Editing a nanobody against DinB

Our target is the damage-inducible protein DinB from Bacteroidota: MILQYLMQEFEHEVESSRKLLQAIPEKDLGYKPSATSWTMGELAQHIATIYYWYVGTYTQDVYDMATDQLESGDTNDIKETLSLFESNVKKARTALKSLTEDKLQDNWTMKVGERIVLGPMPRGIVARGFLFNHIYHHRGEMIVYLRATGNKVPGMYGPTYEDSKKG

Our starting nanobody, numbered sequentially along its chain, is: QVQLQESGGGLVQAGGSLRLSCAASRSVPYISAHNWYRQPPGMQRELVATITKDGTTNYADSVKGRFTISRDRARNTVYLQMNSLKPEDTGVYYCNAVRDYPDFGVSYDYWGQGTQVTVSS

Predicted complex (target, then binder):
């Protein structure tokens, strides 16, 4: 029941994430709104990276970020981020298909070496906050980056300004 | 897991040059800096050079003007060019990569096994 809705949400929101990443122009990947902010390229790759964490969340009880198999690309080359996104989505989908409803109630822990940084808490709560909401948070930030650099913003949950001008 | 492997060490006469390489087994996200450290005989490990993700470099006073840190992102490799070498530069040189996890406010260090540099007078 809950798992079925998470799977439907995943497939729908992956398409929204893809549209967003495909709208990112290579010329602006170095843009950042402040000295302490990520660049557009770094933010884009972070969104792609969160999809990898679906694997660790759904297939392990303890995930150690210090020893994980997470890969990265050149944040100044949007094609590498798009390739990473598609690879991680494929792995995430496989992990979701292997999940059962009772596994959502099991505790999950994230650590960095010896240090616990998230959990233990039910996997379903982790999936909501650390995976889904986390992606939406950064997609919202990316919209601001795109507008600040004078770029088109794709429709996510309704028409954009650009869509309304077309009639 | 990331493995860092240093190479390019060896025996060199004073005034000579060496170029150290630090190859990562793969690229990983969230690397905030690469560092070179050295451990002179009978002494503690000390920081020699830093290159941050934005390309800013910093050096220990003892090596400024003689050493240059650089990075080749395509090869996942960081270099230390060491010129005008002195006997006091002798030691084991270690590369280090700092991985920052900004969502959690924590970091993790990756270390190589080290490469010996011996500068003879």
């Amino acid at each position: 029941m809950i798992l079925q809705y998470l799977m439907q949400e995943f497939e729908h929101e992956v398409e929204s994430s893809r549209k967003l990443l495909q709208a990112i122009p290579e010329k602006d990947l170095g843009y950042k709104p402040s000295a302490t902010s990520w660049t557009m390229g770094e933010l884009a790759q972070h969104i792609a990276t969160i999809y990898y964490w679906y694997v660790g969340t759904y297939t392990q009880d303890v995930y150690d970020m210090a020893t994980d198999q997470l890969e990265s690309g050149d944040t100044n080359d949007i094609k590498e981020t798009l390739s990473l996104f598609e690879s991680n989505v494929k792995k995430a989908r496989t992990a979701l298909k292997s999940l059962t409803e009772d596994k959502l109630q099991d505790n999950w822990t994230m650590k960095v070496g010896e240090r616990i940084v998230l959990g233990p808490m039910p996997r379903g709560i982790v999936a909501r906050g650390f995976l889904f909401n986390h992606i939406y948070h950064h997609r919202g930030e990316m919209i601001v980056y795109l507008r600040a650099t004078g770029n088109k913003v794709p429709g996510m949950y309704g028409p954009t300004y650009e869509d309304s001008k077309k009639g | 897991q990331v493995q860092l492997q240093e190479s390019g060490g060896g025996l060199v006469q004073a005034g000579g040059s060496l170029r150290l390489s630090c190859a990562a087994s793969r690229s990983v996200p969230y690397i905030s800096a690469h560092n070179w450290y050295r451990q002179p005989p009978g002494m503690q490990r000390e920081l020699v050079a830093t290159i941050t993700k934005d390309g800013t470099t910093n050096y220990a006073d003892s090596v400024k003007g003689r050493f240059t840190i650089s990075r080749d992102r395509a090869r996942n490799t960081v270099y230390l060019q060491m010129n005008s070498l002195k006997p006091e530069d002798t030691g084991v040189y270690y590369c280090n990569a700092v991985r920052d996890y900004p969502d959690f406010g924590v970091s993790y260090d990756y270390w190589g096994q080290g490469t010996q540099v011996t500068v003879s007078s």

Every structure and effect here comes from a computed model of the interface, and none is measured.

1. The Y30F, D103T, V106L variant is predicted to be a weaker binder than its parent, the starting design. In CDR1, Y30 hydrogen-bonds to target H46 and rests against H46, T49 and W53, whereas phenylalanine, lacking the hydroxyl, simply lies against target W38 and H46. In CDR3, threonine gives up the bonds from D103 to target H46 and H134, and L106 loses target V117. The missing histidine bonds may matter here, but we cannot separate the edits.

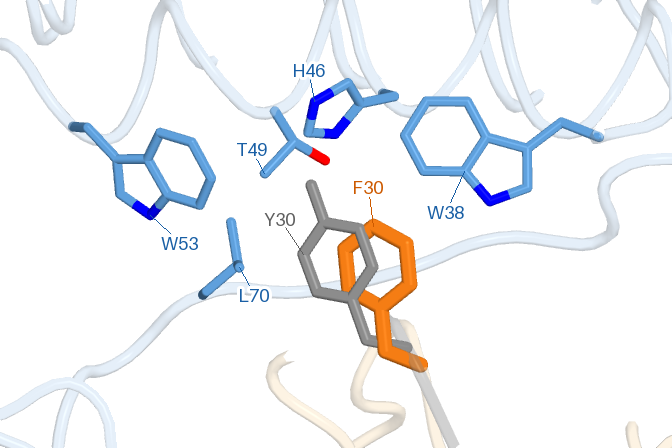
Y30F near target W38, H46, T49 and W53, with the old side chain gray, the new one orange and target residues blue. Dashes in these pictures mark polar contacts in a single prediction; the description keeps to bonds found in a majority of the models.

2. P29I, Y30W, F104L and S107D on the binder: predicted binding is down against the parent. Tryptophan keeps target H46 and W53 as neighbors but makes no bond to the histidine, while I29 trades target E71 for T49. Binder S27 and V28 also lose their hydrogen bonds to target S72, so the added bulk may be unsettling CDR1.

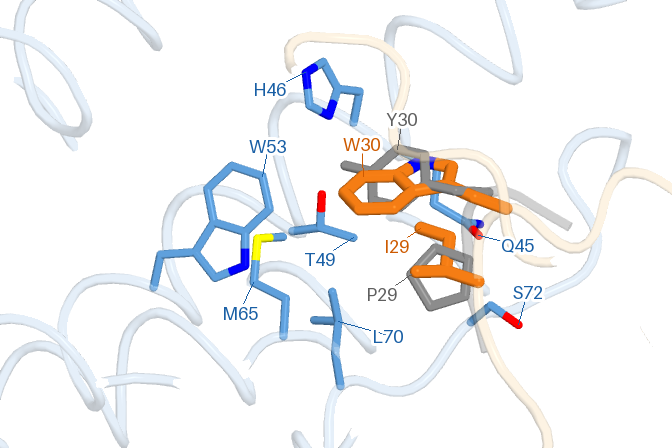
Y30W and P29I among target H46, T49, W53, M65, L70 and S72.

3. With S107A and Y108G, this binder is expected to grip the target worse. S107 only grazes target R115, so it has little to lose. The ring of Y108, though, lies against target A66 and V112, and glycine leaves just a faint touch on V112. Losing that nonpolar cover in CDR3 is the likelier cause.

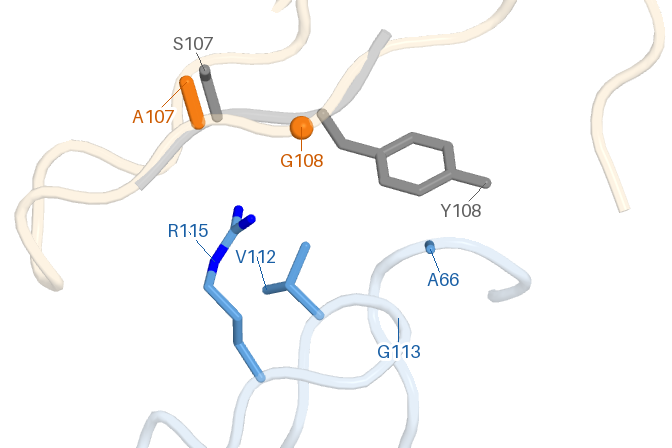
Y108G and S107A beside target A66, V112, G113 and R115.

4. The P102Y, F104L candidate is no different from the parent in modelled binding, so the parent stays. Tyrosine meets target W38 just as proline does. Leucine holds on to target M65 and V117 but lets go of M110 and F130, which suggests that this greasy patch can accept a smaller hydrophobic side chain.

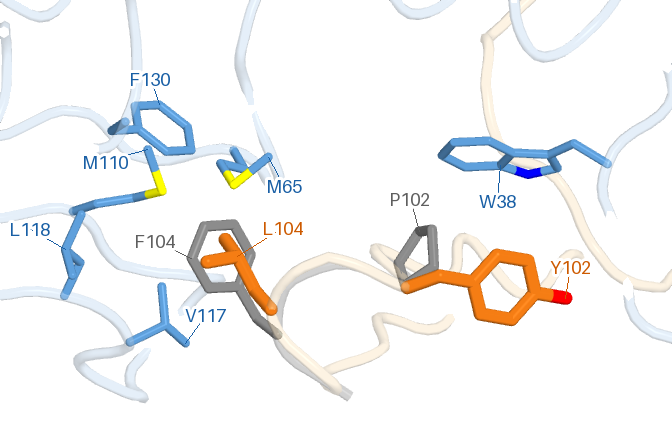
F104L and P102Y with target W38, M65, M110, V117 and F130.

5. V28Q, Y101M and F104L on the binder: computed binding is flat, and we keep the parent. Methionine at 101 loses the tyrosine's hydrogen bond to the backbone of target M65, but still touches that residue and reaches W53. Binder positions 28 and 110 also lose hydrogen bonds, while D103 gains one to target H138. Perhaps nonpolar contact is all that position 101 needs.

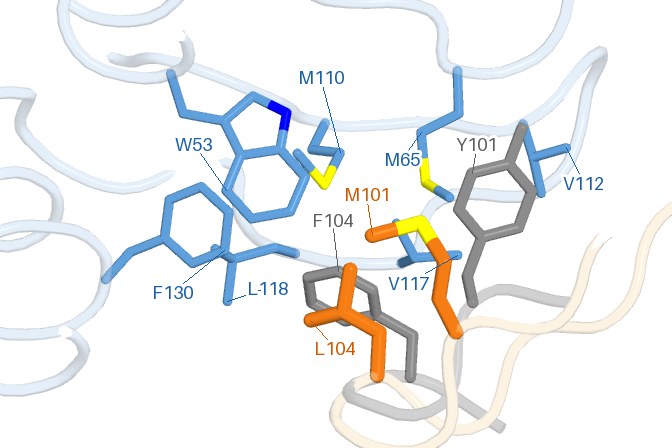
F104L and Y101M with target W53, M65, V112 and F130.

6. With R26Y, P102T and S107A, the predicted grip is about the same, and none of the edits is kept. In CDR1, R26 forms a salt bridge with target D68 and bonds to the backbone of D68 and L70. Tyrosine retains the D68 backbone bond and lies along target Q69 and E71, while T102 leaves target W38. Neither the salt bridge nor the proline contact appears essential, though new backbone bonds to target T67 and S72 may compensate.

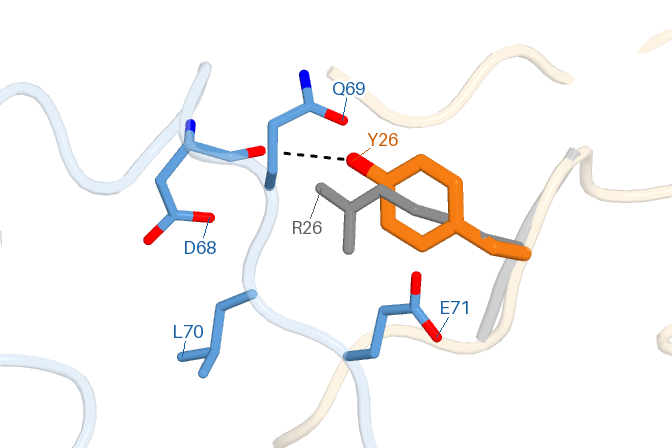
R26Y beside target D68, Q69, L70 and E71.

7. The P29A, Y101I variant is predicted to bind much like the parent, which again stays. Alanine remains against target L70 and S72 and forms a backbone hydrogen bond with L70; unlike proline, it has an amide hydrogen to offer. Isoleucine touches target M65 without bonding to it, another sign that the hydroxyl at 101 is dispensable.

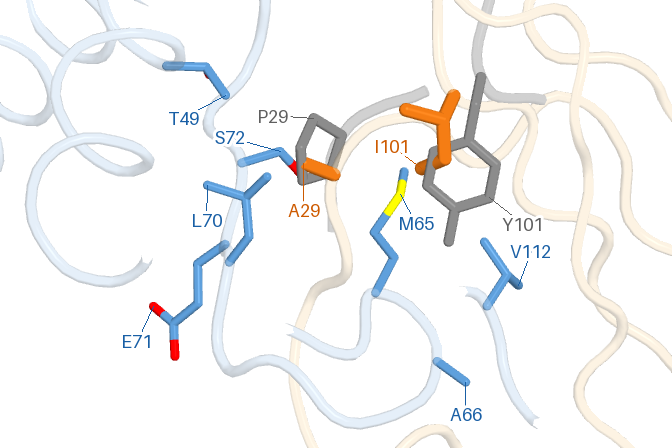
P29A and Y101I with target M65, L70, E71, S72 and V112.

8. P29L, Y101K, Y108G and Y110W on the binder: predicted binding is sharply down. In the parent, these positions cover target L70 to S72, M65, A66 and V112. The candidate cannot be placed reliably, so we have no new contacts to explain the drop. Putting a charge beside nonpolar M65 and V112 while removing the Y108 ring is one plausible cost.

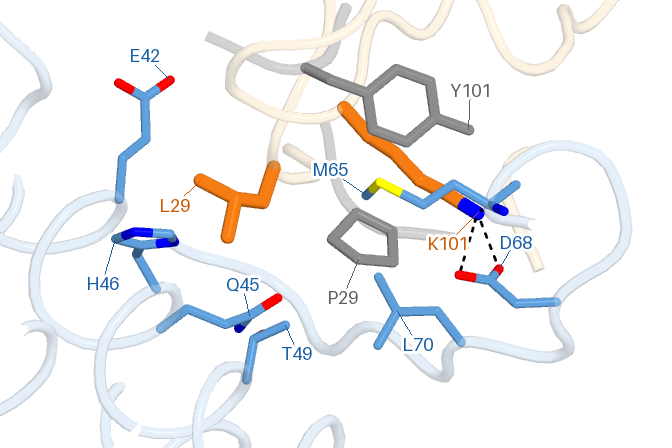
P29L and Y101K with target H46, T49, M65, D68 and L70.

9. With R26I and Y101I, this binder is expected to grip the target better, and it becomes the parent. I26 gives up arginine's salt bridge and hydrogen bonds to lie against target Q69 and E71, while I101 fits against target M65 and V112. Binder S27 now pairs backbone to backbone with target S72, and P102 reaches target H46. Since Y101I brings no gain alongside P29A, we might suspect R26I or the pairing, but neither edit is tested alone.

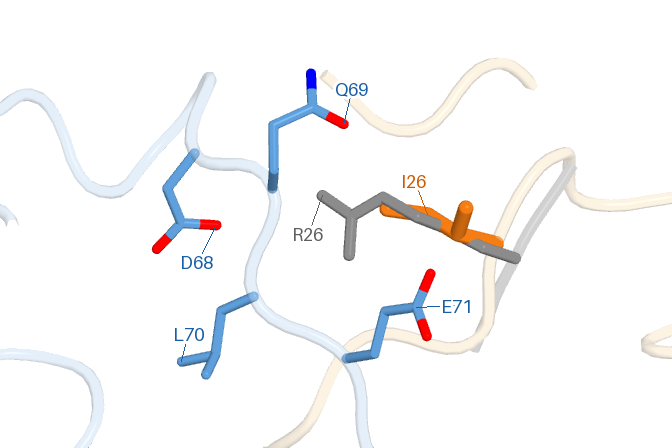
R26I beside target D68, Q69, L70 and E71.

10. The S27N, P29E, P102A, Y110L variant is modelled as a far weaker binder than our new parent. N27 loses target S72, and E29 leaves the target's L70 to S72 loop for helical Q45 and T49. In CDR3, A102 loses target W38 and H46, and leucine cannot reproduce the hydrogen bond from Y110 to the backbone of target A66. The binder shifts position, possibly because both loops lose their footing together.

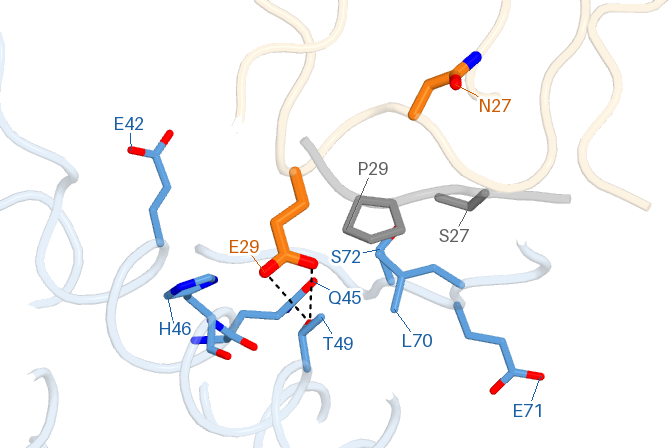
P29E and S27N with target Q45, T49, L70, E71 and S72.

11. I26D, P29Y and Y110H on the binder: computed binding falls steeply. Aspartate loses target Q69 and E71, perhaps repelled by this acidic loop, and H110 loses target A66. The large Y29 reaches across to bond with the backbone of target E42 and H46, and the binder shifts again. Notice that new hydrogen bonds need not mean a better interface.

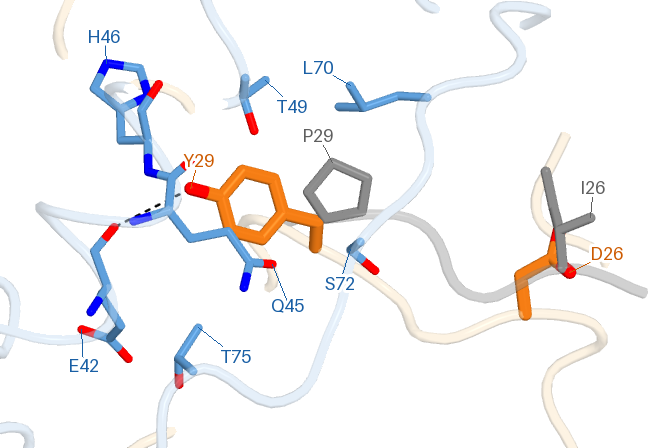
P29Y and I26D with target E42, Q45, H46, L70 and S72.

12. With Y30F and D109H, the predicted grip is worse. Phenylalanine stays against target H46 and W53 and adds M65, but loses T49 and the hydrogen bond to H46. Binder position 109 has no lasting contact before or after. That points toward the missing hydroxyl in this parent, although an indirect effect of D109H remains possible.

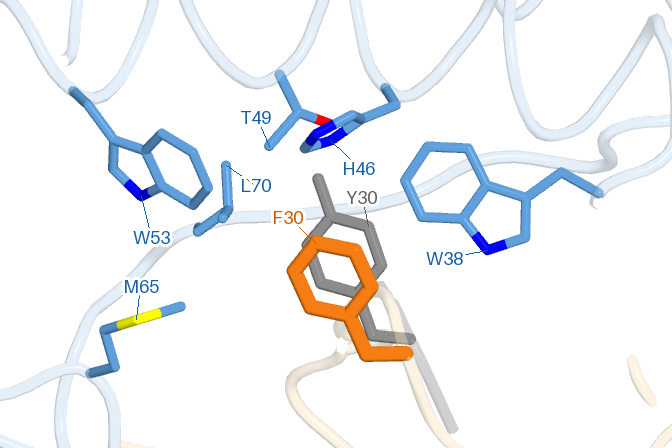
Y30F among target H46, T49, W53 and M65.

13. The I26V, P29R, D103T, Y108D candidate is predicted to be a much weaker binder than the parent. It has no trustworthy placement, so we can reason only from the old contacts. A long, charged arginine replaces the compact proline beside target L70, and aspartate replaces the ring covering target A66 and V112. Either could be a poor match for those nonpolar neighbors.

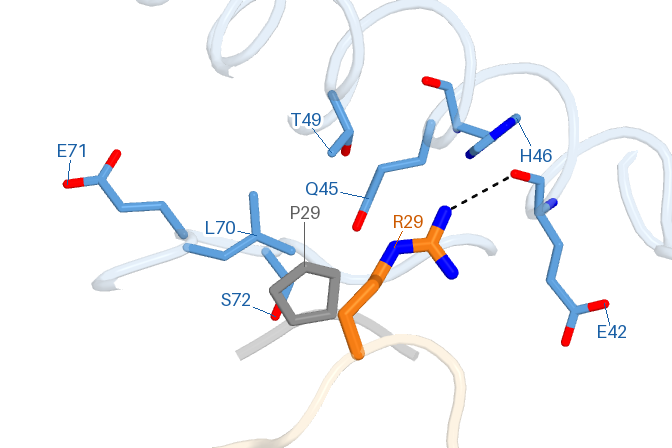
P29R with target Q45, T49, L70, E71 and S72.

14. Y30N, D103E and Y108R on the binder: expected binding is far down. The parent uses these positions to hold target H46, T49 and W53, to bond to H134, and to cover A66 and V112. The new arrangement is too uncertain to read, but swapping both aromatic rings for polar or charged groups probably sacrifices useful packing.

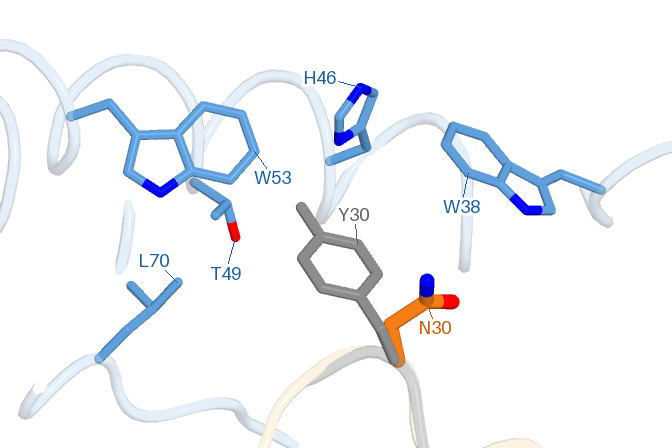
Y30N, with the variant laid onto the parent's pose, near target H46, T49, W53 and L70.

15. With S32G, H34N, D103T and V106L, this binder is predicted to grip better, and all four edits carry forward. T103 loses the bond to target H134 and only brushes it, while L106 keeps target R115 but leaves V112. Elsewhere, binder Y30 gains target L70, and binder R99 settles against target M65. These contacts do not clearly explain the gain. Positions 32 and 34 have no lasting hold on the target, though they might change how CDR1 sits.

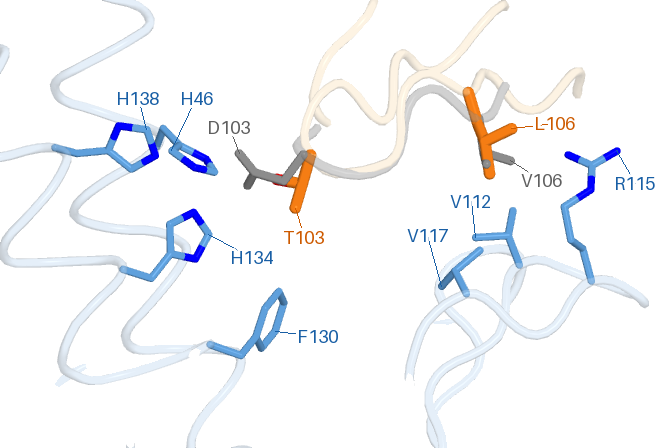
V106L and D103T with target H46, V112, R115, F130 and H134.

16. The S27N, F104E variant is computed to be a far weaker binder than this parent. N27 still bonds to target S72, now through its backbone. F104, however, nestles against target M110, V117 and L118, and glutamate keeps none of that. Since leucine can be tolerated here, the likely problem is offering a charge to a hydrophobic patch.

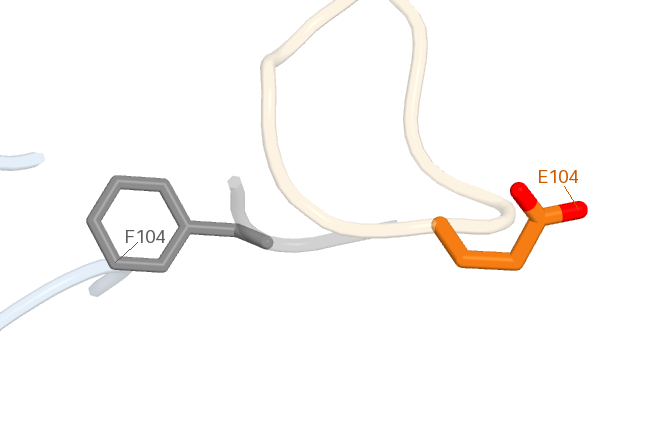
F104E, with the parent laid onto the candidate's pose.

17. I26R, Y30F and D109H on the binder: predicted binding is up, and this candidate becomes the parent. Where I26 now only skims the target, the restored arginine bonds to the backbone of target L70. F30 leaves target H46 and W53 to sit among Q45, T49, L70 and S72, its backbone bonding to S72. Recall that Y30F and D109H lose ground in candidate 12. The arginine, the edits from candidate 15, or both may let the ring use this different site.

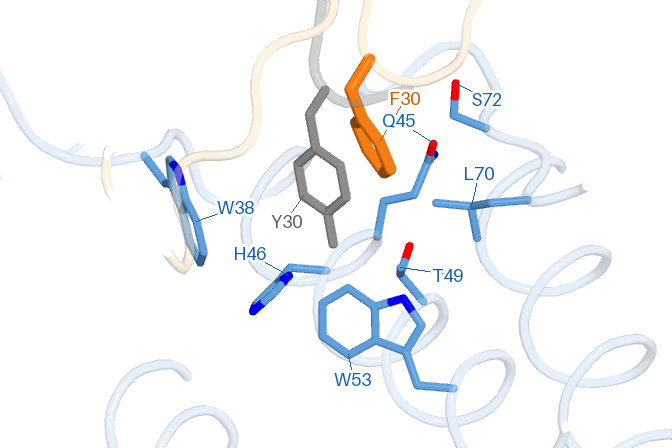
Y30F among target Q45, H46, T49, W53, L70 and S72.

18. With V28I and Y110M, the modelled grip is far worse. In the parent, V28 scarcely meets target S72, whereas Y110 lies on target A66 and bonds to its backbone. Methionine has neither the ring nor the hydroxyl, which makes it the stronger suspect, but there is no dependable structure to confirm that.

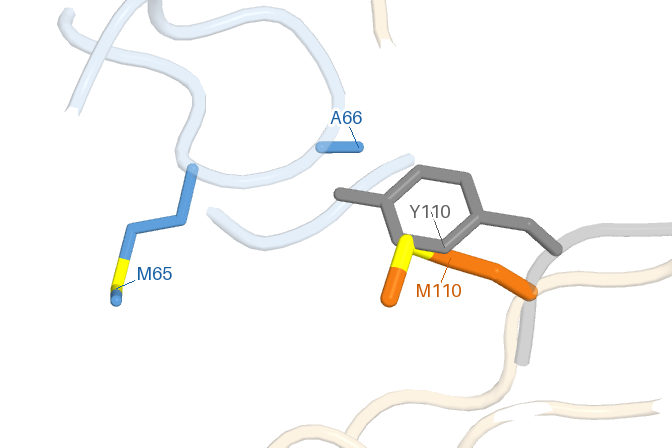
Y110M beside target M65 and A66.

Our best design is therefore candidate 17, with a confidently modelled interface and far better predicted binding than the start. It carries Y30F, S32G, H34N, Y101I, D103T, V106L and D109H, with arginine back at 26: QVQLQESGGGLVQAGGSLRLSCAASRSVPFIGANNWYRQPPGMQRELVATITKDGTTNYADSVKGRFTISRDRARNTVYLQMNSLKPEDTGVYYCNAVRDIPTFGLSYHYWGQGTQVTVSS

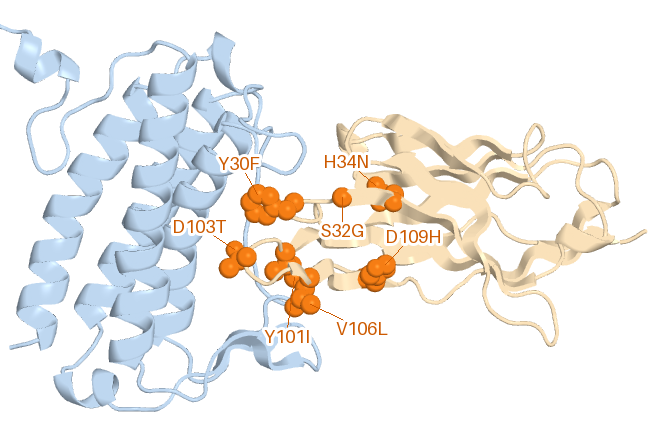
The whole final complex, with the target pale blue, the binder pale orange and side chains that differ from the start as orange spheres.

So what does DinB want from a binder? The edits always come in groups, so these preferences are inferences. In CDR3, the predictions favor hydrophobic cover over target M65, M110, V112, V117 and F130, supplied by isoleucine at 101 and phenylalanine at 104, where leucine can also serve. They favor tyrosines at 108 and 110 around target A66, since every candidate that replaces either does worse.

In CDR1, they favor a compact proline or alanine at 29 against target L70, and tyrosine or phenylalanine at 30 near target T49. The choice at 30, like those at 26 and 103, seems to depend on the rest of the binder. Binder K53 and R99 form salt bridges with target E42 and D68 in both the starting and final models, but their importance is untested. The predictions argue against bulk or charge at 29, against charge at 101, 104 or 108, and against giving up the tyrosine at 110.